# Shaping a nanobody against a GCN5-like acetyltransferase

The surface in question, on a GCN5-like N-acetyltransferase from Photobacterium sp., spans helices, several β-strands and nearby loops. It mixes charged side chains with aromatic and aliphatic ones, and our binder is a 122-residue nanobody.

Target: MTQFTSERLLLERLVHSVSDASKAQLIAQIPSLLEADVVENLPPYFHAIDSEAKAVRWLDRMLSESELFLVRQKHGDDLMGFLFVSPDPAGEVHIGYLLGKAHWRKGYAFELLQRFISYAQTRDEWKVLIGGVEVSNTASSNLLTKLGFAPQQSSKGVVFYRYSLD

Starting nanobody: QVQLVESGGGLVQAGGSLRLSCAASGRTTSAYAMGWFRQAPGKERDIVAAIRTVDGETYYADSVKGRFTISRDNAKNTVYLQMNSLKPEDTAVYYCNAGRSPLPRDYEEDSWGQGTQVTVSS

Folding the sequences together gives this model.
């Protein structure tokens, strides 16, 4: 079971065997979390997740295509967001995250990613973290730069930022 | 590009078994996961099972847990779906999928096979 904490956050990898009650509680929270503003710069299959049936399908897809981490307040059941982690065989690890709008501009994204970088440094098979940011998303670009990522190439309106894990 | 060719579909009575195969060619070793989706008439395409490329970790939709098993043969570059205890609601076109990154890095599309029909009669 992979679980770690920061000052204010609990990051927990969602596993296949999560309890039915916990999964149902998670599913009920997803539609309100994935508001239009939150998913605006994410792929189209993140959009219009406005029912529990759609939330189940979305969650199943995320679990099939990534290591999925729940981002929660350290001392509560409230779901704040997700961290998506997709390692490839060469040790390049693609990451993405989202936080509910109520949690923006409170330093949570920096705290989340800083803590994740520390975790990633313990993974011997991981060589580099890669984050893709839409060219217009200056908030995310500034965040990744502050964390020590460096911009590399762009493709289809996305700038890729890299962080070497040594 | 990757090419995916499914086989093993057919008609089977409820409670029966089928084994689907997906032969992959091209650069499928760079996919993050290989998997199976299904689409029943009038329904959206839903994930059934997936196997992660880097370490073989598996995922199953709740509706198939305990009945379906995904596996791979790296030497043959082939992914299998063993389907046991089939039910009429498993009737669908089954698509093999080579999943790219799920996230905003590039919006690259997954690779899909042409699909193979599975029909479970009551």
């Amino acid at each position: 079971m992979t679980q770690f904490t920061s000052e204010r956050l609990l990051l927990e990898r969602l596993v296949h065997s999560v309890s039915d009650a916990s999964k149902a509680q998670l599913i009920a929270q997803i539609p309100s979390l994935l508001e239009a503003d939150v998913v605006e710069n994410l792929p189209p299959y993140f959009h219009a997740i406005d029912s529990e049936a759609k939330a189940v399908r979305w969650l199943d897809r995320m679990l099939s295509e990534s290591e999925l981490f729940l981002v929660r307040q350290k001392h509560g059941d409230d779901l704040m967001g997700f961290l998506f982690v997709s390692p490839d065989p060469a040790g390049e690890v693609h990451i993405g995250y989202l936080l509910g709008k109520a949690h923006w501009r409170k330093g949570y994204a920096f705290e989340l990613l800083q803590r994740f970088i520390s975790y990633a440094q313990t993974r011997d098979e991981w060589k580099v973290l890669i984050g893709g940011v839409e060219v217009s998303n200056t908030a995310s670009s500034n965040l990744l730069t502050k964390l020590g990522f460096a911009p590399q190439q762009s493709s289809k309106g996305v700038v890729f930022y890299r962080y070497s894990l040594d | 590009q990757v090419q995916l060719v499914e086989s093993g579909g057919g008609l089977v009575q409820a409670g029966g078994s089928l084994r689907l195969s997906c032969a992959a060619s091209g650069r499928t070793t760079s996919a993050y996961a290989m998997g199976w989706f299904r689409q029943a008439p009038g329904k959206e395409r839903d994930i059934v099972a997936a196997i992660r490329t880097v370490d073989g970790e598996t995922y199953y939709a709740d509706s198939v847990k305990g009945r379906f098993t995904i596996s791979r043969d790296n030497a043959k570059n082939t992914v299998y779906l063993q389907m046991n205890s089939l039910k009429p609601e498993d009737t669908a076109v089954y698509y093999c999928n080579a999943g790219r990154s799920p996230l905003p890095r590039d919006y690259e599309e997954d690779s899909w096979g042409q699909g193979t029909q599975v029909t479970v009669s009551s």

Every structure and outcome here comes from computer modelling, not measurement. Numbering runs sequentially along each chain rather than following an antibody scheme. Each variant is built on, and compared with, the best design so far: the template. Substitutions are always in the binder.

## 1. A50L

Q: What does a larger aliphatic residue do in CDR2?

A: A50L ranks lower. Leucine adds hydrophobic bulk, but neither this variant nor the starting design settles into a reliable pose, so contacts cannot explain the result.

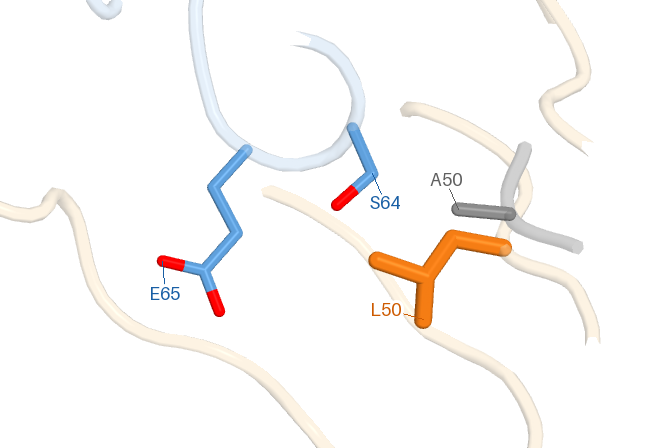
A50L beside target S64 and E65, with the old side chain gray, the new one orange and target residues blue. In every panel, a dashed line is a polar contact in that particular model; the discussion ignores those that don't recur across predictions.

## 2. Y32F

Q: Does a hydroxyl group in CDR1 matter?

A: Y32F ranks about the same. The ring remains while its hydrogen-bonding group goes. With placement still uncertain, the template stays.

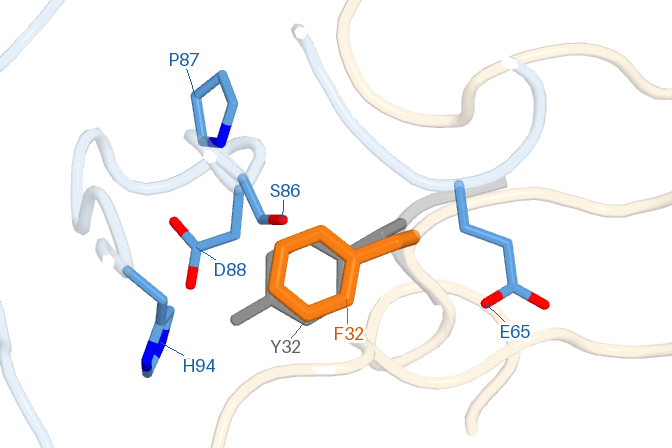
Y32F with target E65, S86, P87, D88 and H94.

## 3. R100G

Q: What happens when CDR3 gives up a side chain?

A: R100G is a poorer predicted binder. Glycine removes a positive charge and loosens the backbone, though no dependable model shows whether either matters.

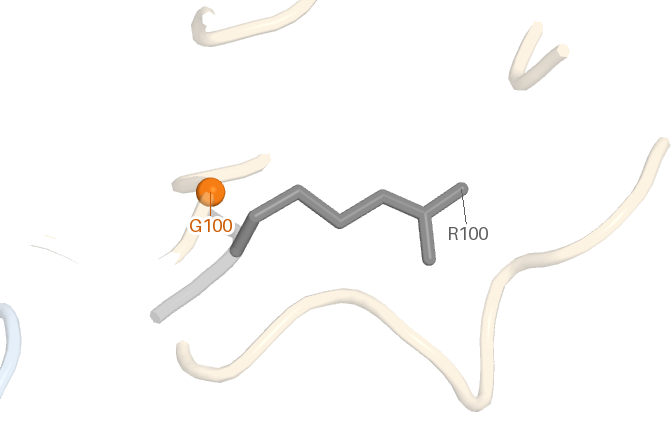
R100G, with no target residue close enough to draw.

## 4. R105L

Q: How does leucine compare with arginine in CDR3?

A: Predicted affinity falls with R105L. A long cationic side chain becomes shorter and nonpolar, and the binding mode remains unresolved.

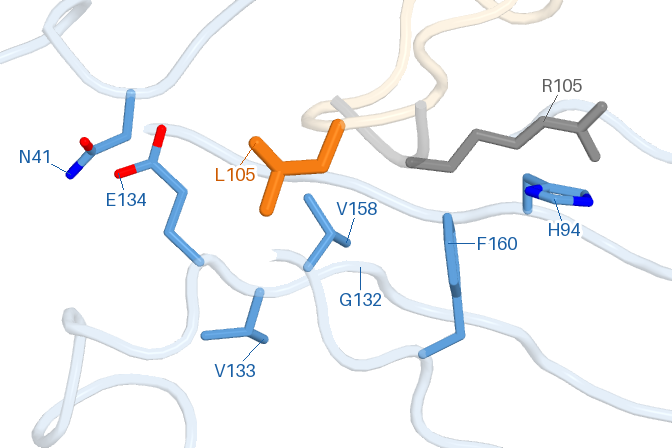
R105L with target residues including H94, V158 and F160.

## 5. S101L

Q: What if a CDR3 serine turns hydrophobic?

A: S101L ranks worse. It trades a small hydroxyl for bulk, with no trustworthy contacts to say why that costs.

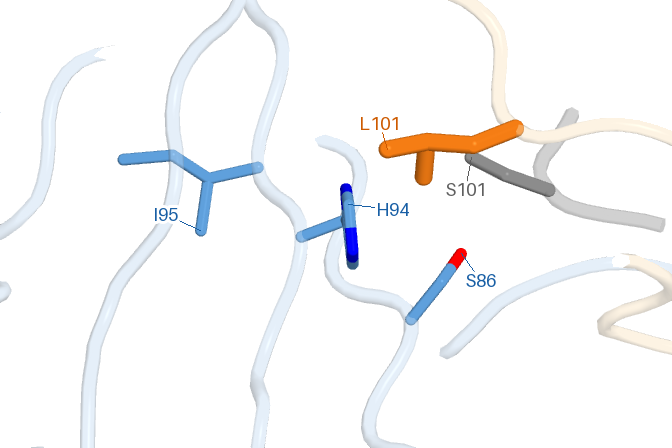
S101L with target S86, H94 and I95.

## 6. E57W

Q: How does an aromatic ring fare in place of a CDR2 acid?

A: E57W is predicted to diminish binding. Both charge and shape change, and the complex is too uncertain to separate them.

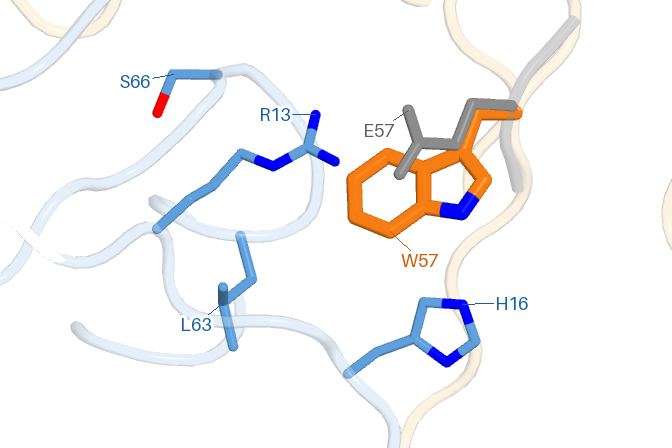
E57W with target R13, H16, L63 and S66.

## 7. E57K and P102L

Q: What follows from reversing that charge and replacing a CDR3 proline?

A: E57K with P102L ranks lower. Losing proline frees the backbone, but with no settled pose and both substitutions made together, neither can be singled out.

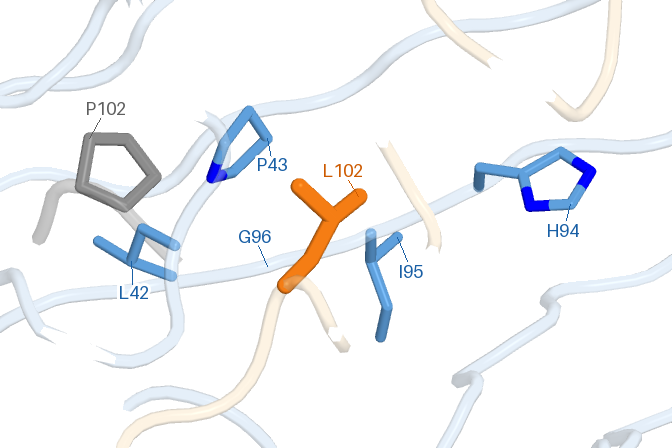
P102L with target L42, P43, H94, I95 and G96, the old binder laid onto the new pose.

## 8. Y107L

Q: What does swapping a CDR3 ring for a branched chain do?

A: Y107L ranks higher and becomes the template. The nanobody now adopts a well-defined pose, with L107 resting against target S155 and K156. Leucine can pack along a lysine's hydrocarbon stem, but without a reliable earlier pose, that contact is a tentative explanation at most.

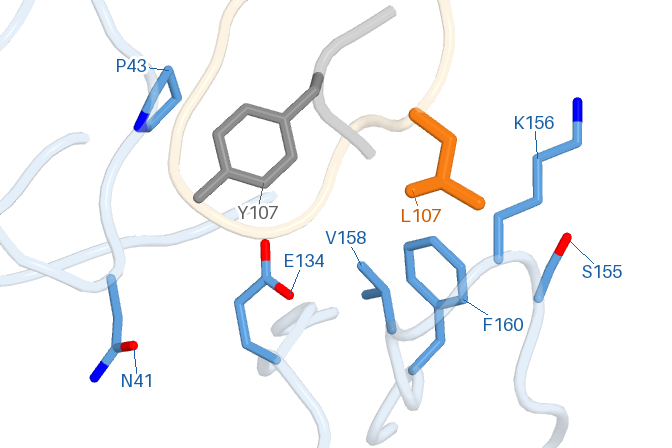
Y107L with target residues including S155, K156 and V158.

## 9. S101K and P104I

Q: How do lysine and isoleucine fare together in CDR3?

A: Predicted affinity falls sharply with S101K and P104I. In the template, S101 hydrogen-bonds to target S86, while P104 grazes target P43, I95 and G132. The variant has no clear pose. Losing the hydrogen bond or the proline's stiffness could be responsible.

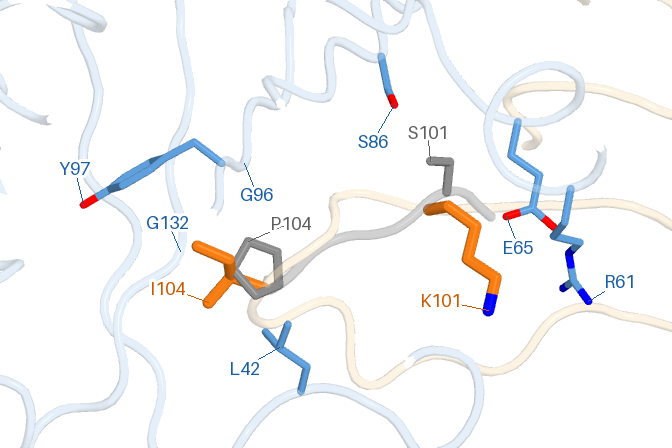
S101K and P104I with target residues including S86, G96 and G132.

## 10. V54Y

Q: What does tyrosine do in place of a CDR2 valine?

A: V54Y ranks worse. Valine sits against target D88 and P89, whereas the tyrosine variant cannot be placed reliably. The ring may be too large there.

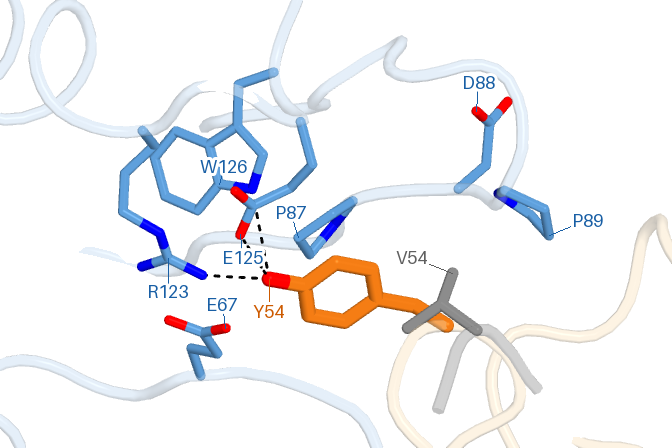
V54Y with target residues including P87, D88 and P89.

## 11. L103Y

Q: Does the middle of CDR3 prefer leucine or tyrosine?

A: L103Y is a much poorer predicted binder. L103 nestles against target F46 and F84, and with tyrosine the pose becomes uncertain. This hydrophobic spot probably accommodates leucine more easily than a rigid, polar-tipped ring.

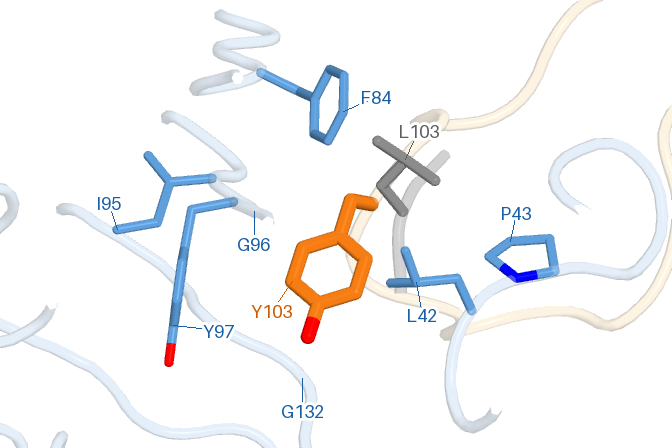
L103Y with target residues including L42, F84 and I95.

## 12. Y32M and L103F

Q: What about phenylalanine there, with methionine in CDR1?

A: The Y32M and L103F pair ranks lower. The template's Y32 lies against target E65, S66, S86 and P87 and hydrogen-bonds to the backbone of E67. Methionine has neither ring nor hydroxyl, and the variant lacks a dependable pose. A ring at 103 may again fit poorly, but either substitution could explain the drop.

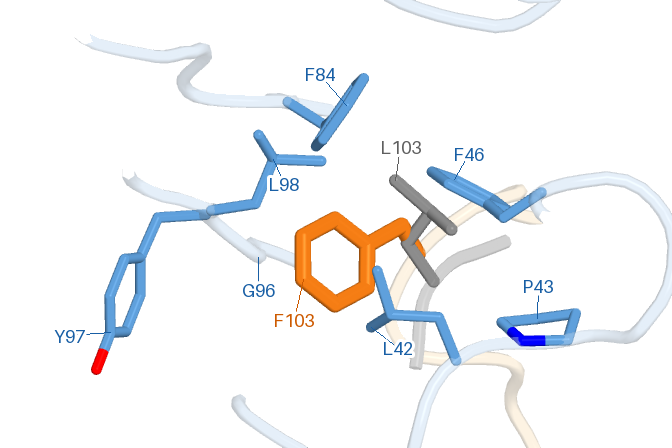
L103F with target residues including L42, F46 and F84.

## 13. R105N

Q: How does a short polar side chain do at 105?

A: R105N is predicted to diminish binding greatly. The template's R105 leans on target H94; with asparagine, no convincing pose emerges. Leucine also ranks lower here, suggesting that arginine's reach or charge matters.

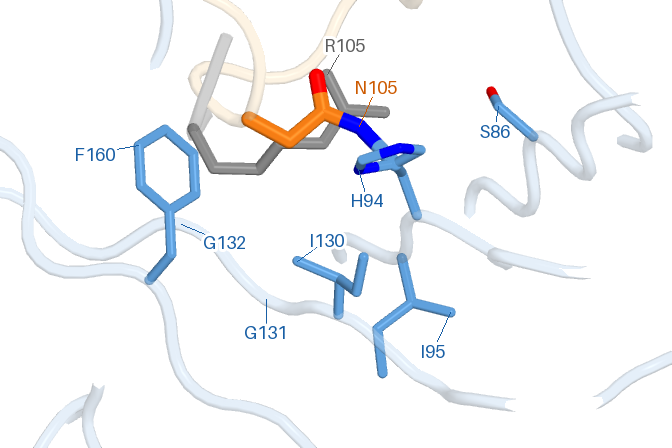
R105N with target residues including H94, I130 and F160.

## 14. G99L

Q: What happens when the glycine opening CDR3 gains a side chain?

A: G99L is predicted to boost binding greatly and is carried forward. Glycine only brushes target E65, while leucine packs against both S64 and E65, plausibly filling a gap. Binder Y32 gains a hydrogen bond to the target's S66 backbone. Binder D110 loses its salt bridge with target R61, but also its unfavorable closeness to E65.

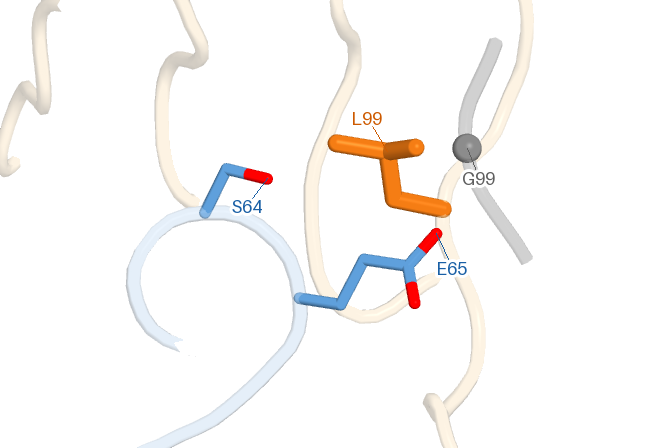
G99L with target S64 and E65.

## 15. S30R and Y59W

Q: What do a CDR1 arginine and a CDR2 tryptophan do together?

A: S30R with Y59W ranks better, and both enter the template. S30 barely reaches target D88 and P89, whereas R30 forms salt bridges with D88 and E92. W59 keeps tyrosine's packing on target D60, L63 and S64, but drops its H16 contact and hydrogen bond to D60.

Elsewhere, binder K65 gains a hydrogen bond to the target's H16 backbone, and binder L107 leaves target K156. Charge pairing is a plausible benefit, though neither substitution is tested alone.

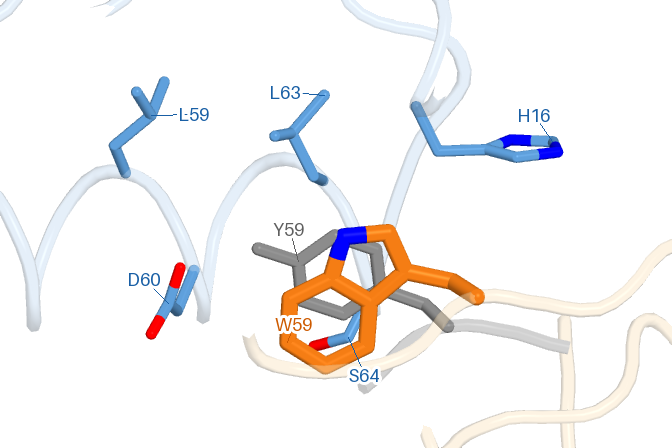
Y59W with target H16, L59, D60, L63 and S64.

## 16. L107Y

Q: What if tyrosine returns to 107?

A: L107Y leaves predicted affinity about level, so leucine stays. L107 now has no consistent target contact, and tyrosine only skims K156. Binder V54 picks up target D88 and binder L103 picks up L42 and P43, while binder P104 loses P43 and V158. Leucine's earlier advantage apparently depends on the surrounding design.

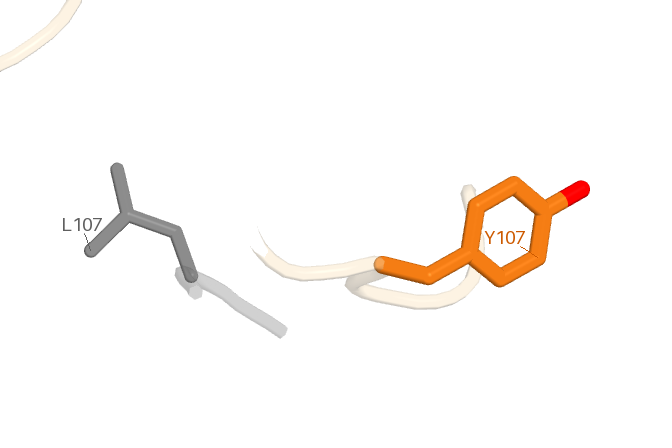
L107Y with the old binder laid onto the new pose and no target residue close enough to draw.

## 17. L99I

Q: Are leucine and isoleucine interchangeable at 99?

A: L99I ranks lower. Isoleucine keeps target E65 but loses S64, and binder A50 loses S64 too. Branching nearer the backbone probably fits this helix less well.

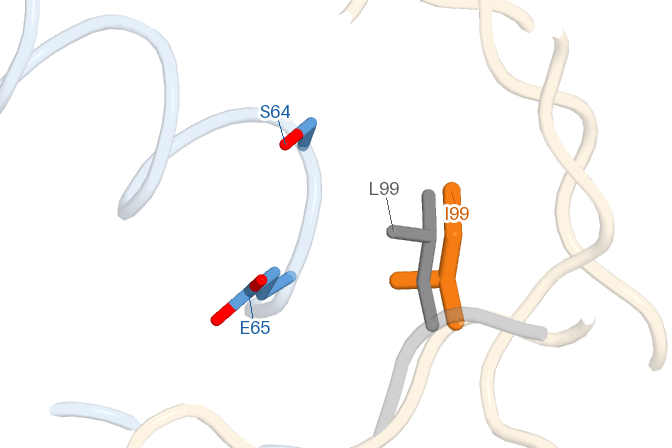
L99I with target S64 and E65.

## 18. A31R

Q: What does another arginine do in CDR1?

A: A31R ranks about the same and is not kept. Like alanine, it only grazes target P89. Binder V54 and L103 gain packing on target D88 and P43 respectively. Meanwhile, binder R30 loses its D88 salt bridge, K65 its bond to H16, and P104 its contact with P43. The added charge finds no partner.

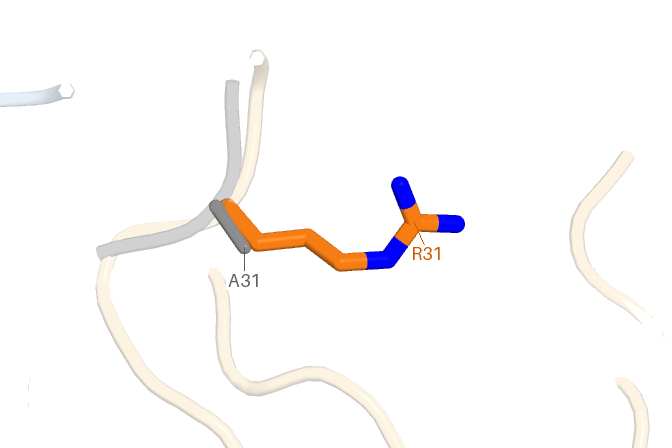
A31R, with no target residue close enough to draw.

## What this target wants

The best design is variant 15, carrying S30R, Y59W, G99L and Y107L. It ranks far higher than the start and has a confidently modelled interface.

Final nanobody: QVQLVESGGGLVQAGGSLRLSCAASGRTTRAYAMGWFRQAPGKERDIVAAIRTVDGETWYADSVKGRFTISRDNAKNTVYLQMNSLKPEDTAVYYCNALRSPLPRDLEEDSWGQGTQVTVSS

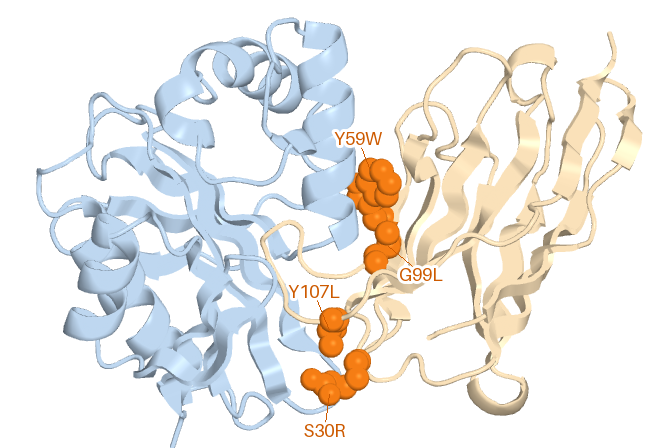
The final complex, with the target pale blue, the binder pale orange and side chains that differ from the start as orange spheres.

The predictions favor close packing on the target helix spanning D60 to E65, supplied by binder I47, A50, W59 and L99. The clearest lesson is leucine at 99, ahead of both glycine and isoleucine. Beside it, binder Y32 packs on the target and hydrogen-bonds to its S66 and E67 backbone.

In CDR3, they favor keeping the compact run from S101 to P104. Binder P102 hydrogen-bonds through its backbone to target Y45, and L103 packs on target F84, I95 and G96. Arginine is preferred at 105, although it has no final contact to explain this.

Complementary charges complete the modelled interface. Binder R30 meets target D88 and E92, and binder R52 meets target E67. Binder E57 pairs with target R13, binder D62 with target K23, and binder E44 and D46 with target R57.

The predictions argue against more bulk at binder positions 50, 54, 101 and 103, and against removing the charges at 57, 100 and 105, though uncertain poses leave the reasons tentative. On the final template, positions 31 and 107 appear more forgiving.